Designing a Minibinder for the Strand Edge of a TonB-Dependent Receptor-Like Barrel Domain

An exposed β-strand poses a double chemical problem. Its backbone amides and carbonyls need hydrogen-bond partners, while its side chains point alternately to opposite faces, where an incoming strand must accommodate them. Here the strand belonged to a TonB-dependent receptor-like beta-barrel domain-containing protein from Caulobacteraceae, at a site that mixed arginines with aromatic and aliphatic residues.

Target sequence: MALADVGGPHWGTVALNVIGTKLQEWKRQDLPGGAFTDRKGTISNTFGLTLPEWKFLSTLSWNYDPFSLGVRWRYQGSVENFNNREQVLDAVNYFDLNGSWKLNETVTVRGGVNNLTDKQPRVYSPSIAANTDPSSYDLVGRRYYIGLTARF

Starting minibinder sequence: GKRYELDLEFEFYDIRNPDALAVILAEAFPDEDDEDLARALIDAAEEAGDRPVPLAHETDPNELNRAILKKLPDGDGFLLIVTRARLTEIDDDN

Predicted structure:
């Protein structure tokens, strides 16, 4: 049901935003004069080089003054260890919640949960694991936050 | 008259392993070796009990220092960090 078209303020407004990438190829020549190797869909021991074919960031937001609520889905496709293709890090799904409440004209509180399902990184070996690339994988797990902003 | 903005934020963690703790503390203290800093903070938190442990000091004169508000057991436990504490003068009329 499209809430944005149902009399507007009855339900508030809902927005869906999706941004994603598809990596077509990522080729590298490791030796002078050697063959180019496509590293799409792989992870390597070169310090967290993680190259999934698909990544998406989807955000569903609901705004009904003085409240807001958001859900964020972070998808990262699977990758294989470049040096041992039998070692696969499966696709990961992270889910985040956020919300805010304008208590009055001066104070807004906010809060949320990142990595709601407490998704933990997978480990295969000391040299190749999801925990070796913190820019691509969540090493911390579920975290909660609360804050406020006041202007006076 | 003068106008002000207060911005506070707290994060809560359920620490599962030492690697997660190191990441959290490296984010809080980006200029320090995270292993040595994590150990120093654990020791300071054990001494402080329930009192806050300061994370940083003296950056912007209008910015409050972040602090650890809760003792963290060695490598496992619950951690509470002040990730944003800022009071600034603003020119809303300008």
């Amino acid at each position: 049901m499209a809430l944005a078209d149902v009399g507007g303020p009855h339900w508030g407004t809902v927005a869906l935003n999706v941004i994603g990438t598809k990596l077509q190829e990522w080729k590298r020549q490791d030796l002078p004069g050697g063959a180019f190797t496509d590293r799409k869909g792989t992870i390597s021991n070169t310090f967290g080089l993680t190259l999934p074919e698909w990544k998406f960031l989807s955000t569903l937001s609901w705004n009904y003054d003085p409240f807001s609520l958001g859900v964020r889905w972070r998808y990262q496709g699977s990758v294989e260890n470049f040096n041992n293709r039998e070692q696969v890090l499966d696709a990961v799904n992270y889910f985040d919640l956020n919300g805010s409440w304008k208590l009055n004209e001066t104070v807004t509180v906010r809060g949320g949960v990142n990595n709601l399902t407490d998704k933990q990184p997978r480990v295969y070996s000391p040299s190749i694991a999801a925990n070796t690339d913190p820019s691509s994988y969540d090493l911390v797990g579920r975290r909660y936050y609360i804050g406020l902003t006041a202007r006076f | 008259g003068k106008r002000y903005e207060l911005d506070l934020e707290f994060e809560f963690y359920d620490i599962r392993n030492p690697d997660a703790l190191a990441v959290i503390l490296a984010e809080a203290f980006p200029d320090e070796d995270d292993e040595d800093l994590a150990r120093a903070l654990i020791d300071a938190a054990e001494e402080a009990g329930d009192r806050p442990v300061p994370l940083a000091h003296e950056t912007d004169p209008n910015e409050l220092n972040r602090a650890i508000l809760k003792k963290l057991p060695d490598g496992d436990g619950f951690l509470l960090i002040v990730t944003r504490a800022r009071l600034t003068e603003i020119d809303d009329d300008n």

All structures and binding outcomes were computational predictions, and none was measured experimentally.

In the starting model, the first strand of the 94-residue binder lay alongside the target's last. Binder residues Tyr4, Leu6, Leu8, Phe10 and Phe12 made backbone hydrogen bonds with target residues Phe152, Ala150, Leu148, Ile146 and Tyr144, respectively. Each mutant was made from, and compared with, the working design, meaning the best sequence up to that point. Throughout, residues numbered above 100 belong to the target and the others to the binder.

1. The p.Glu5Arg mutant ranked lower than the starting design. Binder Glu5 had rested against target Thr149 and Arg151, forming a salt bridge with the latter. Arginine still reached Thr149 but placed a positive charge beside Arg151, probably turning attraction into repulsion. The bridge from Asp7 to Arg110 and the packing of Phe10 against Ile146 also disappeared.

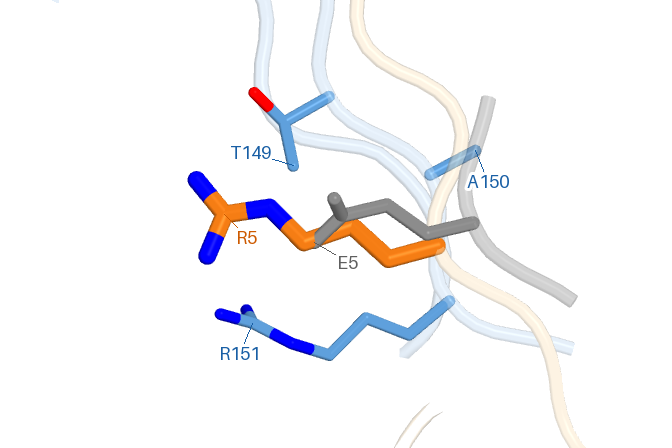
The p.Glu5Arg substitution, with the old side chain in gray, the new one in orange, and target Thr149, Ala150 and Arg151 in blue. Only one of the repeated predictions is pictured each time, with dashes for its possible hydrogen bonds; the text follows the consensus of the predictions, so the two can differ.

2. With p.Glu5Asp, predicted affinity fell. Aspartate retained the charge with which glutamate had engaged target Arg151, on a side chain one methylene shorter. The mutant could not be placed reliably on the target, so no contacts were available to explain its behavior in this background.

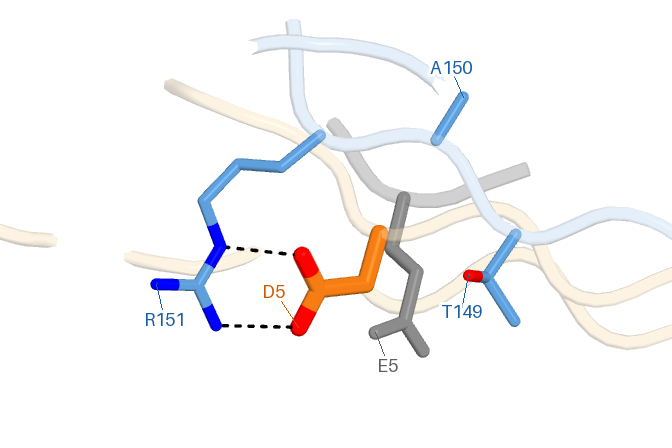
The p.Glu5Asp substitution beside target Thr149, Ala150 and Arg151.

3. The substitution p.Phe12Leu lowered the ranking. Leucine preserved the backbone hydrogen bond to target Tyr144 but lacked the ring's contacts with Tyr144 and Ile146. Binder Phe10 also lost its packing against Ile146, and binder Arg84 approached the like charge of target Arg110. Packing had apparently been surrendered with nothing to compensate.

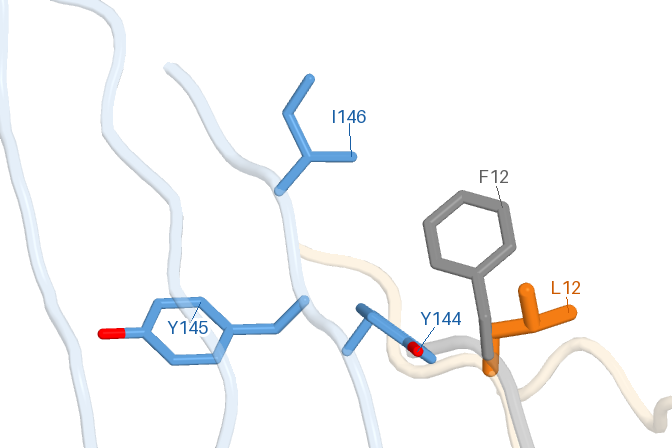
Target Tyr144, Tyr145 and Ile146 around p.Phe12Leu.

4. Predicted affinity was essentially unchanged by p.Glu11Met. Binder Glu11 had only grazed target Arg143, Tyr144 and Tyr145. Methionine settled against Tyr145, while Glu9 lost contact with Gly147. The new nonpolar contact seemed to bring no net benefit, and the substitution was not kept.

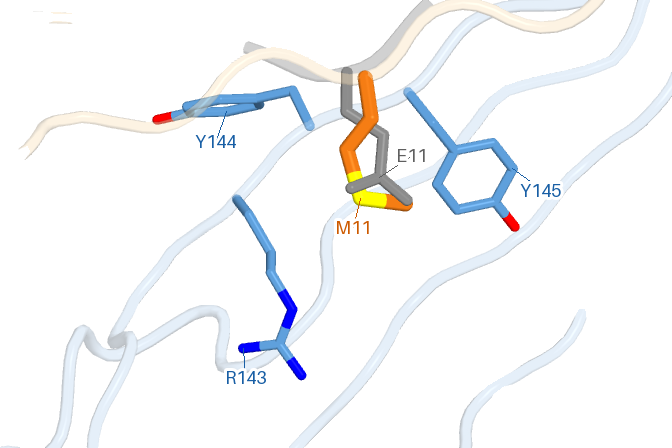
The p.Glu11Met substitution near target Arg143, Tyr144 and Tyr145.

5. The p.Leu6Val mutant ranked below the working design. The backbone bond to target Ala150 persisted, and valine gained a contact with Phe152, but binder Tyr4 no longer lay against that ring. Although valine generally suits β-strands, its contact may have been a poor replacement for the aromatic pairing.

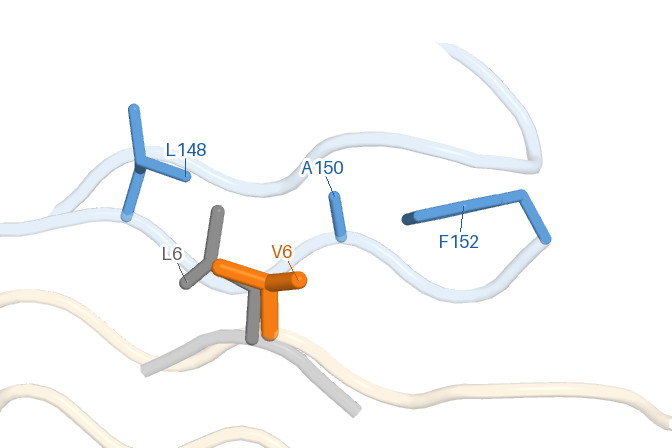
The p.Leu6Val substitution with target Leu148, Ala150 and Phe152.

6. After p.Asp7Trp, predicted affinity fell sharply. Binder Asp7 had formed a salt bridge with target Arg110 and a hydrogen bond with Thr149. Modeling gave no dependable arrangement for the mutant complex, but exchanging a small carboxylate for a bulky, neutral indole plausibly cost both charge pairing and fit.

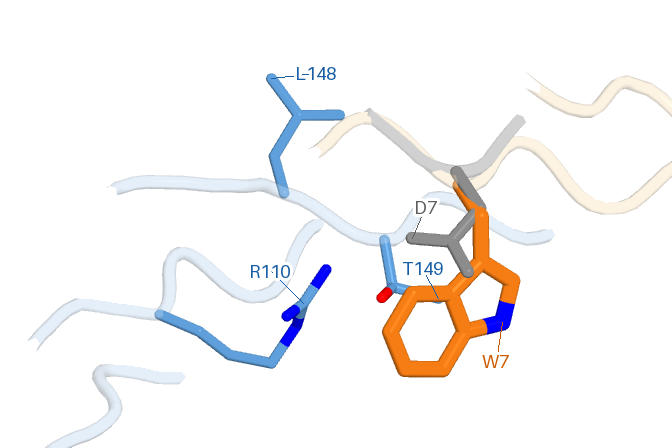
Target Arg110, Leu148 and Thr149 around p.Asp7Trp.

7. The p.Arg16Lys mutant ranked about level with the working design. From a binder loop, Arg16 had formed a salt bridge with target Asp118, whereas lysine found no lasting partner. That bridge therefore appeared to contribute little. The starting sequence remained the working design.

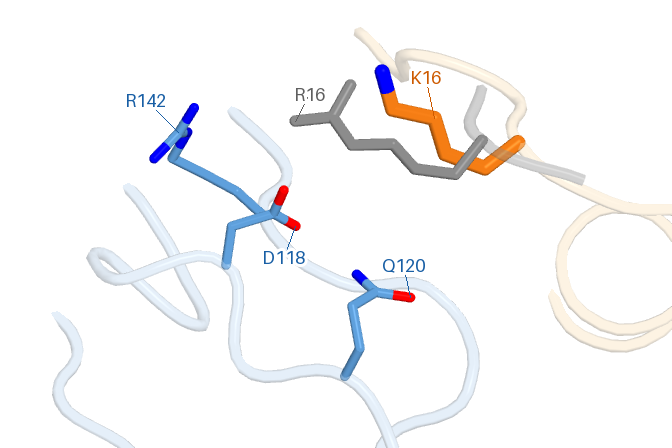
The p.Arg16Lys substitution with target Asp118, Gln120 and Arg142.

8. With p.Glu11Asp, predicted affinity rose. Where glutamate had scarcely met the target, aspartate lay against Arg143 and formed a salt bridge with it. The shorter side chain probably held the same charge in a more useful place, and the gain came even though binder Arg84 drew near target Arg110. This mutant became the working design.

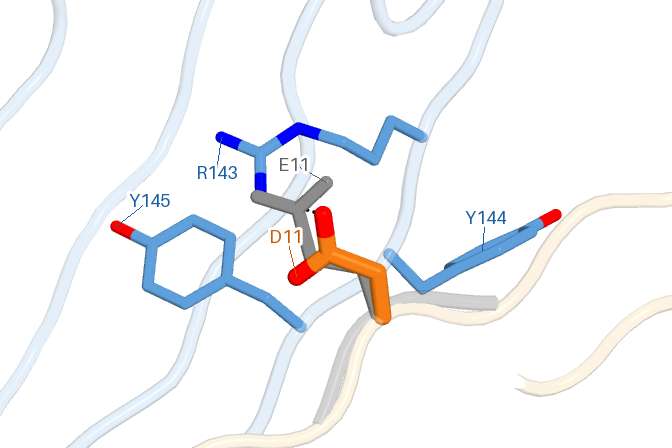
The p.Glu11Asp substitution beside target Arg143, Tyr144 and Tyr145.

9. The p.Leu8Phe mutant ranked far lower. The binder backbone kept its hydrogen bonds to target Arg110 and Leu148, but phenylalanine did not reproduce leucine's packing against Leu148. A rigid ring may have fitted poorly here, although this modest change in contacts did not explain the size of the drop.

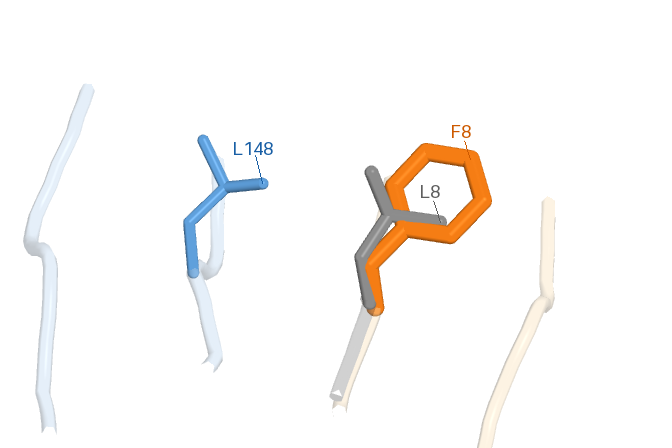
The p.Leu8Phe substitution next to target Leu148.

10. Predicted affinity declined with p.Tyr4Trp. Like tyrosine, tryptophan leaned on target Phe152 and shared a backbone hydrogen bond with it. The larger ring found no additional partner, and the contacts left the decline unexplained.

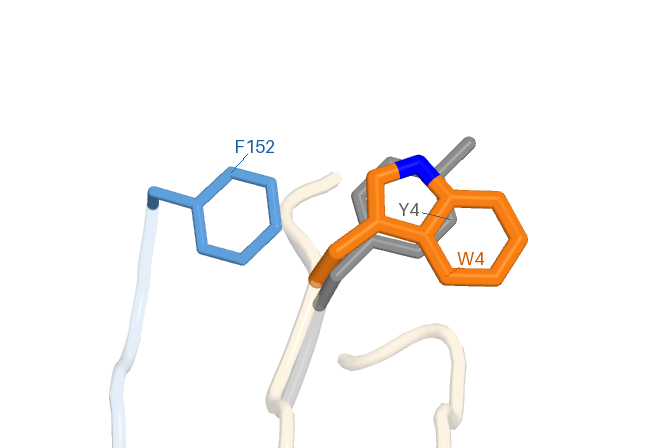
Target Phe152 alongside p.Tyr4Trp.

11. The substitution p.Phe12Glu raised the ranking. Glutamate kept the backbone bond to target Tyr144 while giving up the packing against Tyr144 and Ile146, as leucine had done earlier. This time, however, binder Glu9 exchanged its Gly147 contact for a salt bridge with Arg143, and binder Arg84 was no longer close to Arg110. Better electrostatics at an arginine-rich site probably outweighed the lost packing. Glu12 joined Asp11 in the working design.

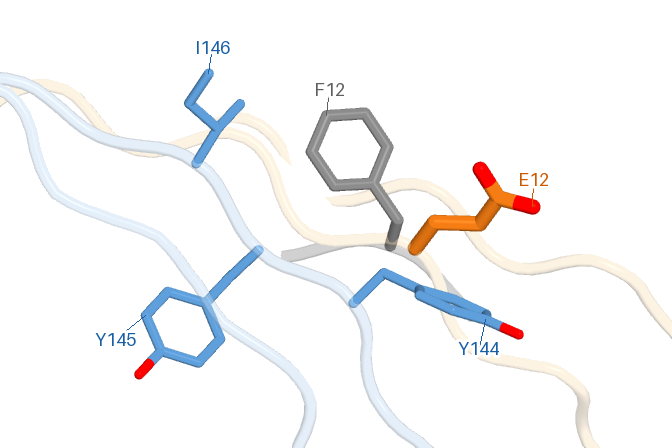
The p.Phe12Glu substitution with target Tyr144, Tyr145 and Ile146.

12. When p.Glu5Asp and p.Asp14Arg were introduced together, predicted affinity rose. Binder Asp5 maintained the packing and salt bridge with target Arg151 but not the Thr149 contact. Arg14, like the aspartate before it, merely brushed Val140 and Arg142. Elsewhere, Glu12 came to rest against Tyr144, and the Leu8 backbone lost its bond to Arg110. Because p.Glu5Asp alone had ranked lower in the starting sequence, its effect could have depended on the background or been outweighed by that of Arg14. Neither substitution could be credited separately, and both were carried forward.

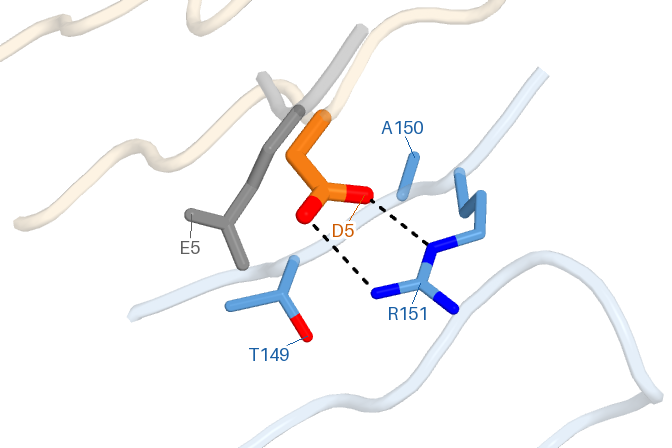
Target Thr149, Ala150 and Arg151 around p.Glu5Asp.

13. Combining p.Leu8Met with p.Arg14Gln left the ranking much as it was. Binder Met8 kept the backbone pairing with target Leu148 and regained the backbone bond to Arg110, while Gln14 stayed at the fringe of the site. New contacts, Glu9 with Tyr145 and Ala20 with Leu139, brought no evident advantage. Neither substitution was retained.

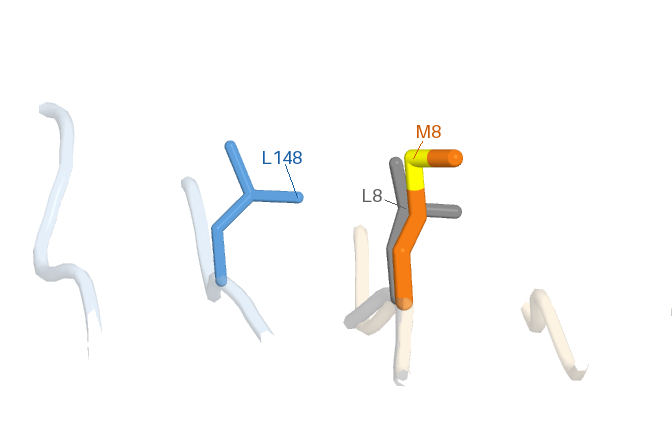
The p.Leu8Met substitution beside target Leu148.

14. With p.Tyr13Trp, predicted affinity dropped steeply. Binder Tyr13 had nestled against target Val140 and Arg143, whereas the mutant's position on the target was uncertain. The larger indole may have been too bulky for that space, though no reliable model showed a clash.

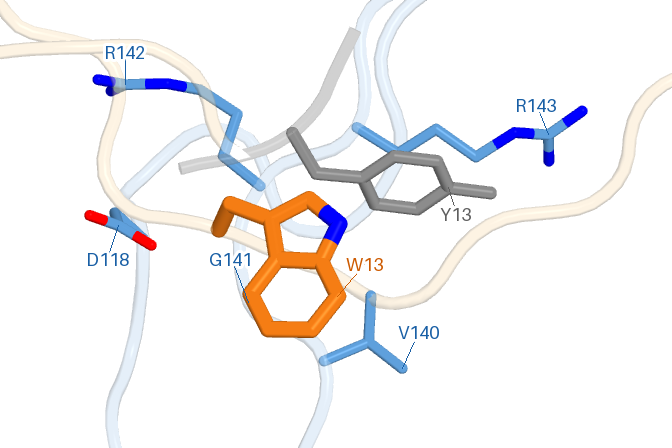
The p.Tyr13Trp mutant laid onto the earlier design's pose, with target Asp118, Val140, Gly141, Arg142 and Arg143.

15. The mutant carrying p.Glu12Asp and p.Leu87Pro ranked far lower. Binder Glu12 had both packed against and hydrogen-bonded to target Tyr144, while Leu87, in the binder's fourth strand, had hardly reached Phe152. No trustworthy complex emerged for comparison. Proline lacks a backbone NH and could have disrupted the binder's sheet, and aspartate could have weakened the Tyr144 contact, but the effects were not separable.

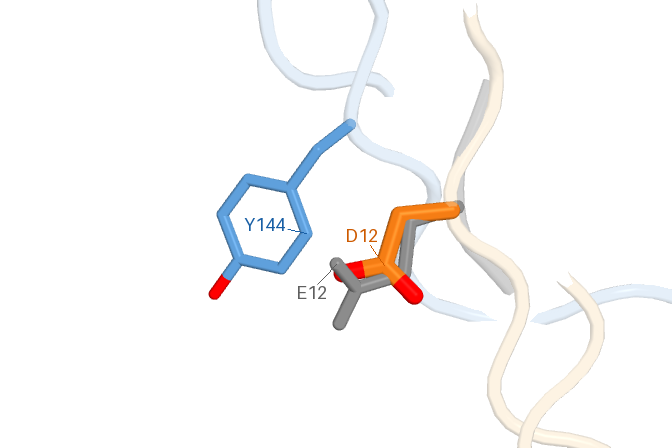
The p.Glu12Asp substitution next to target Tyr144.

The best design overall was mutant 12, which carried p.Glu5Asp, p.Glu11Asp, p.Phe12Glu and p.Asp14Arg. It ranked far higher than the start, and its interface was modeled with confidence.

Final sequence: GKRYDLDLEFDEYRIRNPDALAVILAEAFPDEDDEDLARALIDAAEEAGDRPVPLAHETDPNELNRAILKKLPDGDGFLLIVTRARLTEIDDDN

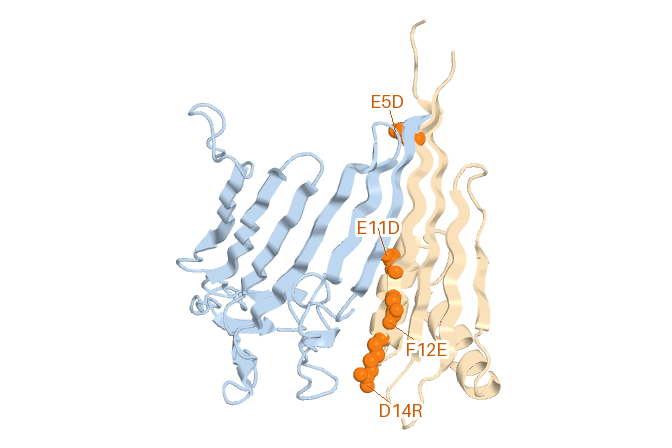
The whole final complex, with the target in pale blue, the binder in pale orange, and side chains that differ from the start as orange spheres.

Taken together, the predictions favored a binder strand that paired with the target backbone through positions 4, 6, 8, 10 and 12, and offered carboxylates to the target's arginines from the positions between. Binder Asp5 met Arg151, Asp7 met Arg110, Glu9 met Arg110 and Arg143, and Asp11 met Arg143. Length had to be judged site by site: aspartate surpassed glutamate at position 11, but the choice at position 5 remained unresolved. At position 12, glutamate was preferred to phenylalanine once Asp11 was present.

For packing, the models favored binder Tyr4 against target Phe152 and binder Tyr13 against Val140 and Arg143, with the helix residues Val23 and Ile24 also covering Val140. Leucine served at positions 6 and 8, while positions 14 and 16 appeared more tolerant. The predictions argued against arginine at 5, valine at 6, leucine at 12, phenylalanine at 8, tryptophan at 4, 7 or 13, and the combination of Asp12 with Pro87.